# Nanobody edits against a TetR-family regulator

The target was a TetR-family transcriptional regulator from Paenibacillaceae.

Target sequence: MPRLKEEQLQRIYEERKRQLTSAAVKVFAQRGLPGTKISMITAEAGVSHGLFYHYFKTKEELFIALVREAVETSLKEMDDLIRLTGSPIEKIRLLTEGMLDASGAPYFMLLHRARNFEEVPEEVGRLIREHPMDIYVKRLLPLFEEGQQRGEIADGDPEELIAGFLTVLSGVMVVGNGYSTPRTDWLLRFVEQR

Starting nanobody, numbered sequentially along the chain: QVQLQESGGGLVQAGGSLRLSCAASGSISSIYRMGWYRQAPGKLRELVAAIYRNGATLYADSVKGRFTISRDNAKNTVYLQMNSLKAEDTAVYYCNAFGEDDYLFQTYWGQGTQVTVSS

Modelled complex:
Amino acid sequence: MPRLKEEQLQRIYEERKRQLTSAAVKVFAQRGLPGTKISMITAEAGVSHGLFYHYFKTKEELFIALVREAVETSLKEMDDLIRLTGSPIEKIRLLTEGMLDASGAPYFMLLHRARNFEEVPEEVGRLIREHPMDIYVKRLLPLFEEGQQRGEIADGDPEELIAGFLTVLSGVMVVGNGYSTPRTDWLLRFVEQR
Amino acid sequence: QVQLQESGGGLVQAGGSLRLSCAASGSISSIYRMGWYRQAPGKLRELVAAIYRNGATLYADSVKGRFTISRDNAKNTVYLQMNSLKAEDTAVYYCNAFGEDDYLFQTYWGQGTQVTVSS
């Protein structure tokens, strides 16, 4: 019986932690680290203020954990996407969907804010310096080159296409609320062969 | 606003076959992609297969040639035919859909169905 009880307690622990971290990524994405209070995170998660301290000592500890997770997950998801069987343009469509959806966009915004805006813990600063945006551009390069060879992706310098496309997606995420969001098919026109 | 209901999981011997189904209901006109992800114990969730409204498909390299995704538009149902199953295919399989509704992009998830491949 001790193993079964331990598994149940661990499941509850992980569920509450995930509830808290999901809320936190949204709040940090909207307000940044300096603009976030623990009370905002617990209110968003629908949990007591004291529950936060069961998992984390500070908002900075949580922020560091979320940035590390975002970097590690984005790299794995990109590598997995590149390895898929299917046409290059459909892989790029899947990438776009992952960056723009309600569960993915806050993590991208978290990284965007950490890279561009300020006062982050030194560990986050180190993570960002070790993972500049050009690592992602270079990983996508063979995919875009294959798409060009197949006639699916527009001619031109593929590094410029990738950088431009990621810039457009970043703009959608930063500006977007309150207006019609462009459909994925429309966004892909920035890179599709005409 | 979109609900996904998986079925078809279970226990099967290595080398065997299994067919998963995922029925979508609710605001389904906004869905452009459906597919399957899986998560094995101690591993991150990974895409297995996806199908777009226009019929285009994507497959994980590990399942290419063994798994086939298909869609019945009249029933708003996606199928995953899994052949030549291996122990490493053991995982919880989640149905997934991506939609674009007004001002939001949304990914929807089913509850998951267990697939266990015994040696």

All structures and binding effects described here were predicted by computation, not measured at the bench.

## 1. L58F

The first mutant put phenylalanine in place of the binder's CDR2 residue L58, which packed against target G86, E90 and L94. L58F rendered the binder far less potent in the prediction, so the starting design remained the parent. No reliable pose emerged. The rigid ring may have been too bulky for the space leucine filled.

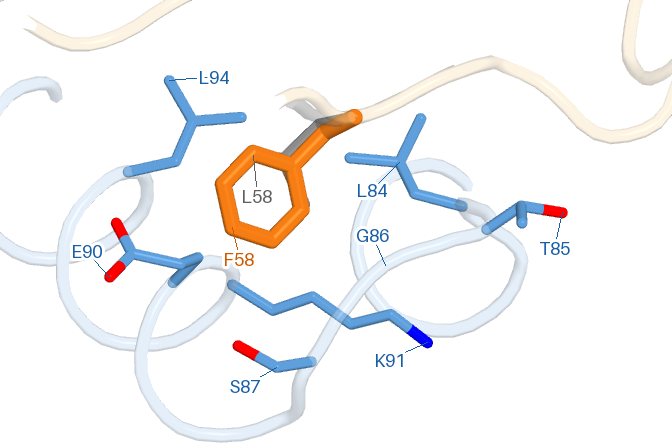
L58F laid onto the parent's pose near target G86, E90 and L94, with the old side chain gray, the new one orange and target residues blue. Dashes in these pictures mark polar contacts in a single prediction; the discussion ignores those that don't recur across predictions.

## 2. A56L

A56L enlarged a CDR2 alanine that rested against target E90. With this edit, the binder was expected to bind less tightly, and the parent was kept. The leucine touched both E90 and L94 of the target, but the binder sat in a different pose. The larger side chain probably could not fit without disturbing the rest of the interface.

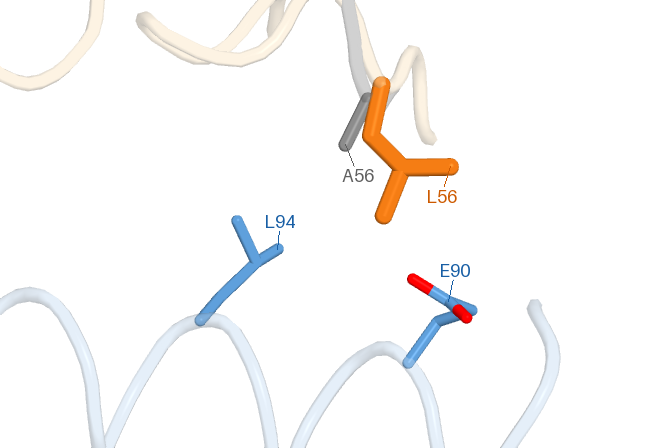
A56L beside target E90 and L94, with the old binder laid onto the new pose.

## 3. F105S

In CDR3, F105 was changed to serine. The phenylalanine had packed against target L100 and T181 and made a backbone-to-backbone hydrogen bond with target A102. Once F105S was present, the binder's predicted hold tightened, and this mutant became the parent.

Serine kept the L100 contact and the backbone bond but no longer touched T181. Binder D102 now formed a backbone-to-backbone hydrogen bond with target T181, and binder Y32 gained packing against target E97. Removing the ring may have let CDR3 settle closer to the target loop carrying T181.

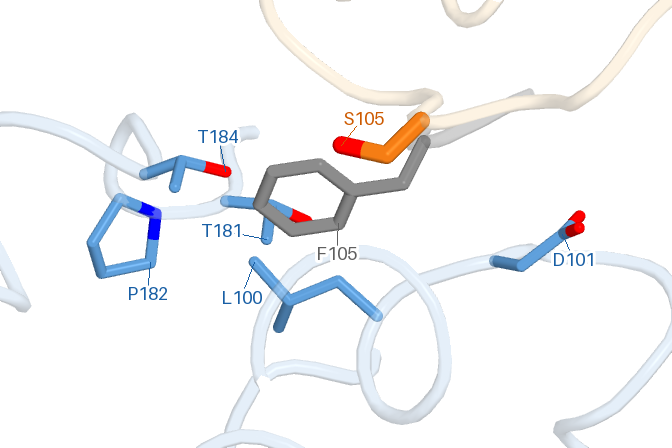
F105S with target L100, D101, T181, P182 and T184.

## 4. L58T

L58T placed a small, polar side chain where the new parent's leucine touched target L84, G86, E90 and L94. For this mutant, the modelled interface bound far worse, and the edit was dropped. The binder could not be placed with confidence. Threonine probably lacked the reach and nonpolar surface to span the two target leucines.

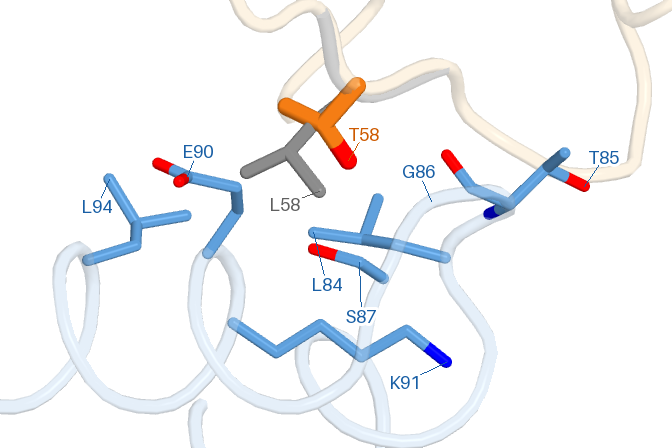
L58T laid onto the parent's pose, among target L84, G86, E90 and L94.

## 5. F98L

F98L exchanged a CDR3 ring, which lay against target E97 and D101, for a branched aliphatic side chain. The edit left the binder far less potent by prediction, and the parent stood. The complex had no dependable pose. Although both neighbours were acidic, they may have offered a shallow surface that a flat ring covered better than leucine could.

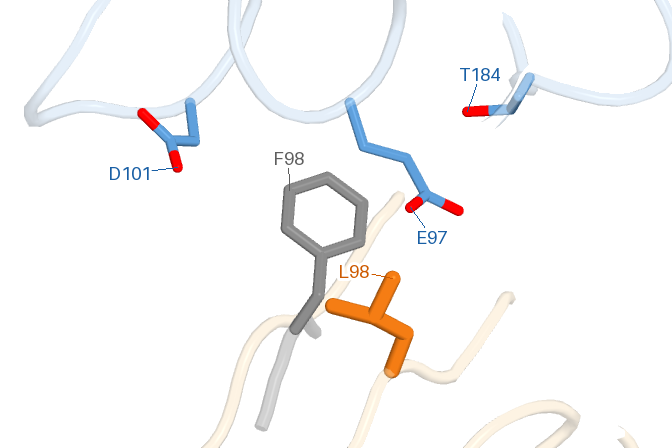
F98L beside target E97, D101 and T184.

## 6. L58N

Asparagine was tried in place of binder L58 and its contacts with target L84, G86, E90 and L94. With L58N, the binder was expected to bind much less tightly, and the edit was discarded. No convincing placement was found. Asparagine resembles leucine in outline, which suggested that the site needed nonpolar character as well as the right shape.

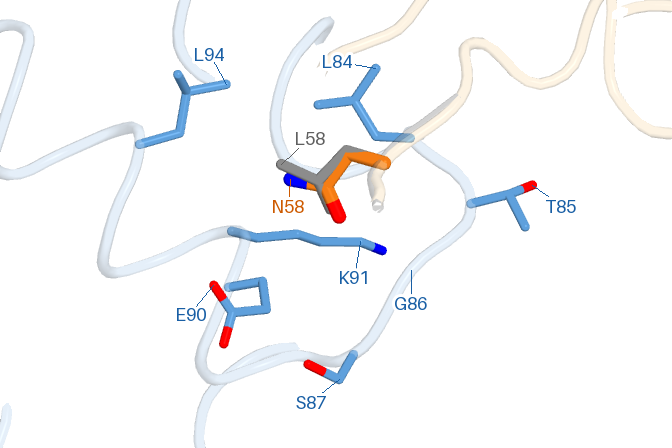
L58N laid onto the parent's pose near target L84, G86, E90 and L94.

## 7. L58Y

L58Y gave the same binder position, between target L84, G86, E90 and L94, a ring bearing a hydroxyl. With tyrosine present, the computed hold loosened greatly, so leucine stayed. The pose was again uncertain. As with phenylalanine, bulk was the likely problem, and a possible hydrogen-bond donor near target E90 did not make up for it.

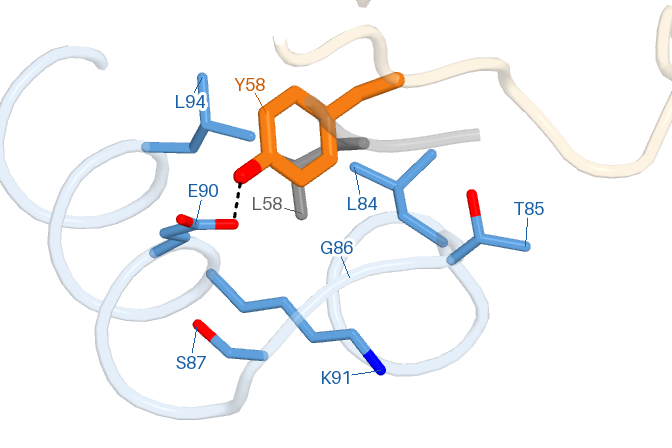
L58Y with target L84, G86, E90, K91 and L94.

## 8. Y52L

CDR2 residue Y52 was changed to leucine. In the parent it packed against target R93 and E97 and hydrogen-bonded to E97 and to the backbone of target L94. For the Y52L mutant, the interface was predicted to bind worse, and the parent was retained. Leucine touched target E90 and R93 but made neither hydrogen bond. Since ring and hydroxyl were removed together, this mutant alone could not show which mattered.

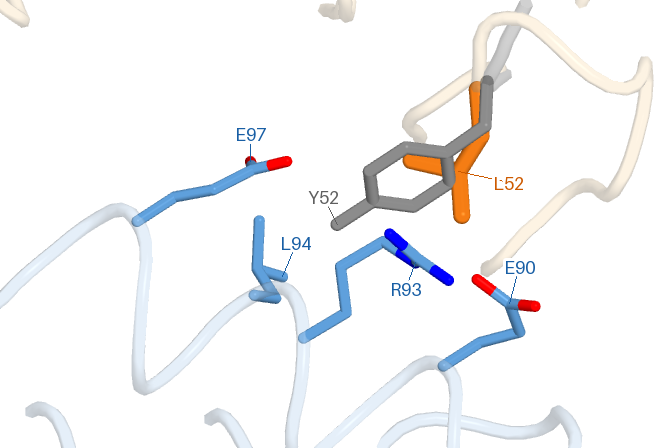
Y52L among target E90, R93, L94 and E97.

## 9. F98I

F98I put isoleucine where the binder's phenylalanine covered target E97 and D101. It rendered the binder much less potent in the model and was not carried forward. No trustworthy pose was obtained. Together with F98L, this suggested that a hydrophobic side chain was not enough and that the ring's size or flatness counted.

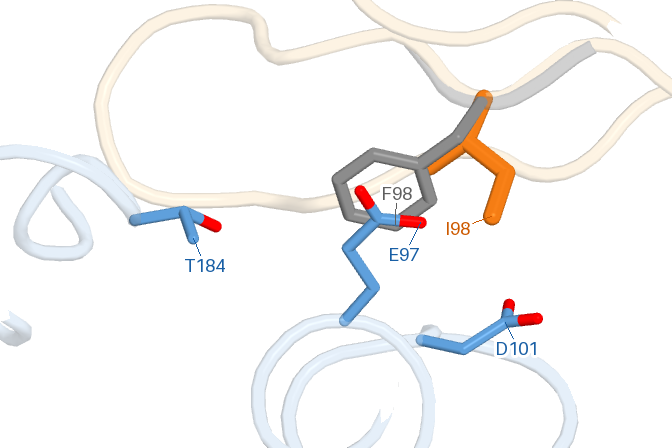
F98I laid onto the parent's pose beside target E97, D101 and T184.

## 10. Q106R

Q106R added a positive charge at a CDR3 position that only grazed target D101 and A102. With this edit, the binder was expected to bind about as tightly as before, and the parent was unchanged. Arginine brushed target D101 without forming a salt bridge, and the backbone bond between binder D102 and target T181 disappeared. The side chain probably sat too far toward the edge of the interface for its charge to help.

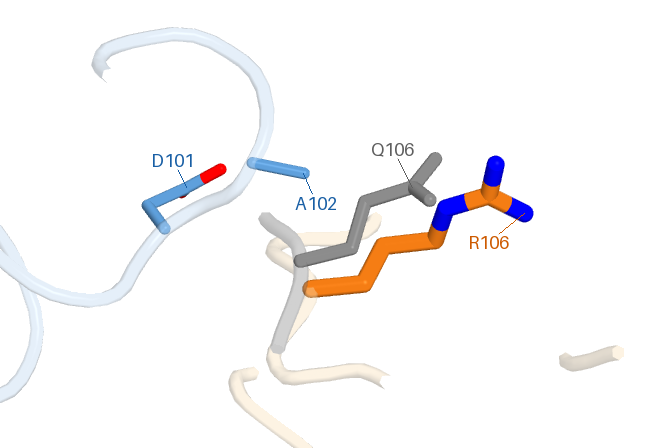
Q106R near target D101 and A102.

## 11. Y103H

Histidine replaced CDR3 residue Y103, which made only light contact with target Y179, S180 and T181. With Y103H present, the predicted hold stayed about the same, and the edit was not adopted. Histidine still skimmed target Y179 and T181. Neither ring appeared to contribute much in this parent.

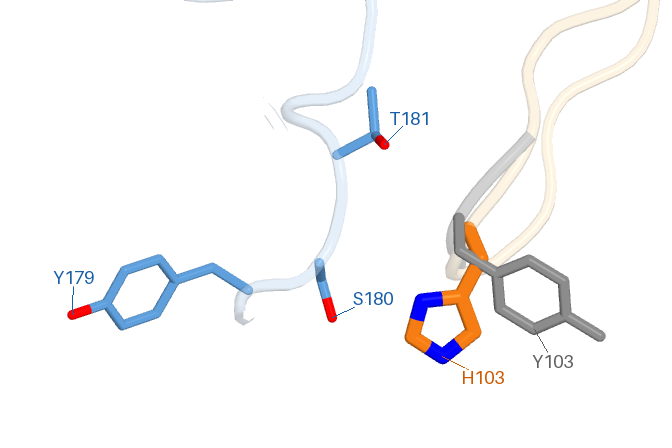
Y103H next to target Y179, S180 and T181.

## 12. F98K

F98K swapped the binder ring lying on target E97 and D101 for a flexible, positively charged chain. For this mutant, the computed interface bound far worse, and phenylalanine was kept.

Lysine packed against target E97 alone and formed no salt bridge. Binder R33 lost its packing on target L94 and E97, binder L44 left target K76, and binder E100 came close to the like-charged target D185. The ring may have been bracing the wider interface, a role that an opposite charge could not fill.

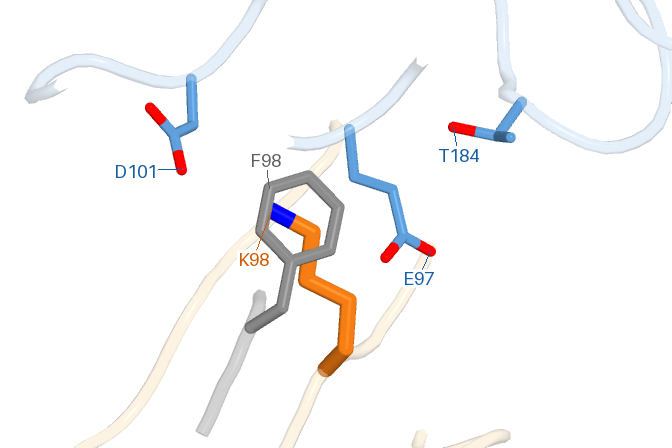
F98K with target E97, D101 and T184.

## 13. L58V

L58V shortened the binder side chain that spanned target L84, G86, E90 and L94, while keeping it nonpolar. The edit made the binder less potent in the prediction, so the parent stayed.

Valine kept only the contact with target L94. Hydrogen bonds gained from the backbones of binder Y59 and D102, to target T85 and S180 respectively, did not compensate. The loss was milder than with the other substitutions at 58, consistent with a site that preferred an aliphatic side chain of leucine's length.

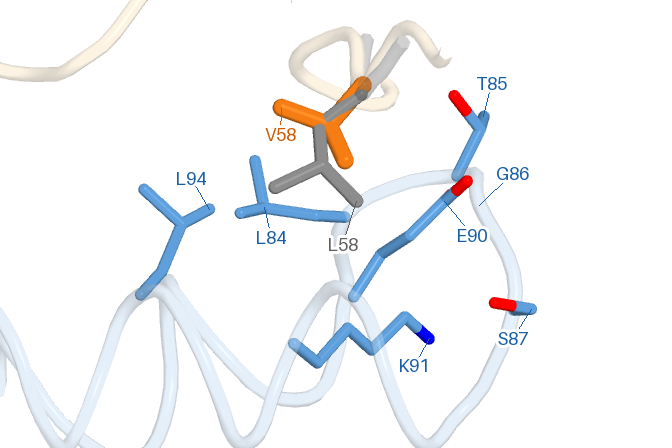
L58V among target L84, G86, E90 and L94.

## 14. Y52F

Y52F removed only the hydroxyl from the binder tyrosine that packed on target R93 and E97 and hydrogen-bonded to E97 and the L94 backbone. With Y52F, the binder was expected to bind more tightly, and this mutant became the parent.

Phenylalanine gave up both hydrogen bonds and packed against target E90, R93 and L94, while binder L58 gained a contact with target K91. Set beside Y52L, this pointed to the ring as the useful part. Without a hydroxyl to satisfy, it may have seated better against the target helix.

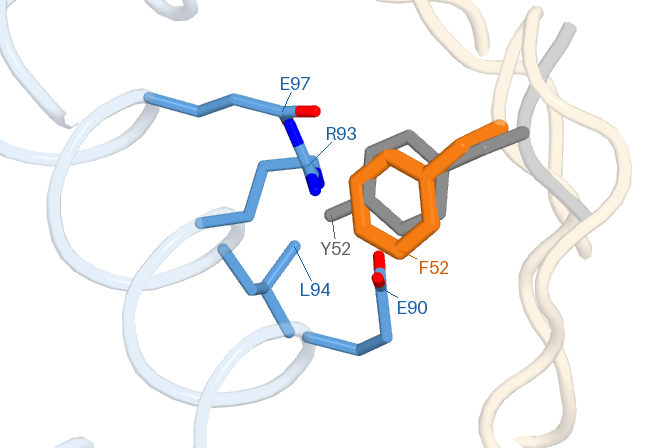
Y52F with target E90, R93, L94 and E97.

## 15. T107S

T107S took a methyl group from a CDR3 threonine that hydrogen-bonded to target D101 through both its backbone and its side chain. With serine present, the modelled hold was essentially unchanged, and the parent was kept. Both hydrogen bonds survived, so the methyl seemed dispensable.

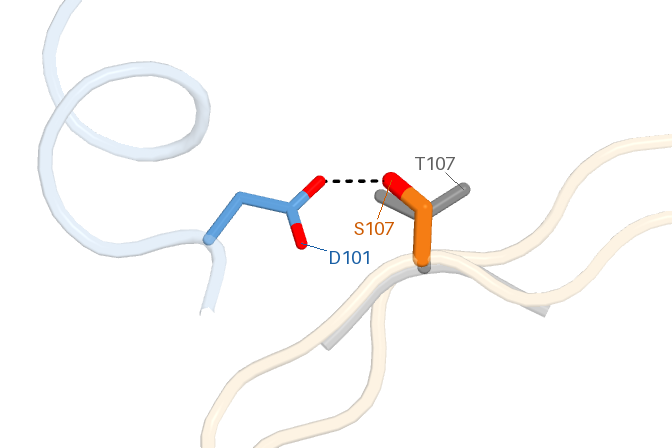
T107S beside target D101.

## Final design

The best design was Y52F/F105S. It was predicted to bind far better than the starting nanobody, and its interface was modelled with confidence.

Final sequence: QVQLQESGGGLVQAGGSLRLSCAASGSISSIYRMGWYRQAPGKLRELVAAIFRNGATLYADSVKGRFTISRDNAKNTVYLQMNSLKAEDTAVYYCNAFGEDDYLSQTYWGQGTQVTVSS

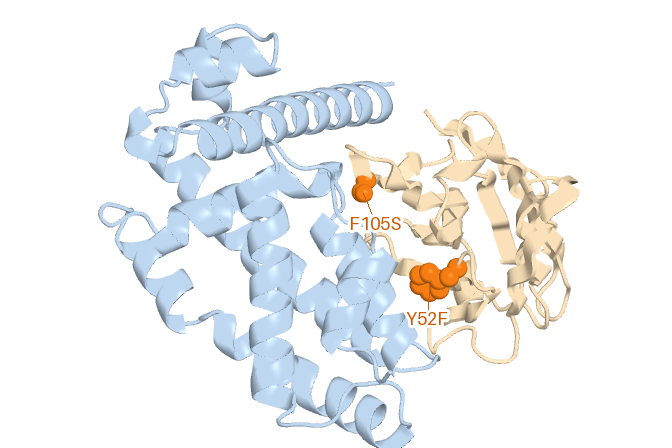
The whole final complex, with the target pale blue, the binder pale orange and the side chains that differ from the start shown as orange spheres.

## What the predictions favored

Along the target surface from L84 to D101, the predictions favored closely fitted nonpolar side chains, even beside charged residues. Binder positions 58 and 98 were the most sensitive. Position 58 needed leucine, which reached from target L84 to L94, and position 98 needed phenylalanine over target E97 and D101. Position 52 did best with a ring lacking a hydroxyl, and position 56 did better with alanine than with leucine.

In CDR3, a small residue at 105 was favored, apparently making room for backbone pairing with target T181. Binder 107 held target D101 with either threonine or serine, while the edits at 103 and 106 mattered little. The final model also had salt bridges from binder R33 to target E97 and from binder D102 to target R183, plus hydrogen bonds from binder Y32 to target R93 and D185 and from binder E100 to target T184. None of these four binder residues was tested by an edit.

The predictions argued against aromatic, polar or shorter side chains at 58, extra bulk at 56 or 105, and loss of the ring at 52 or 98. A positive charge placed near the target's acidic residues brought no predicted gain at either position tried.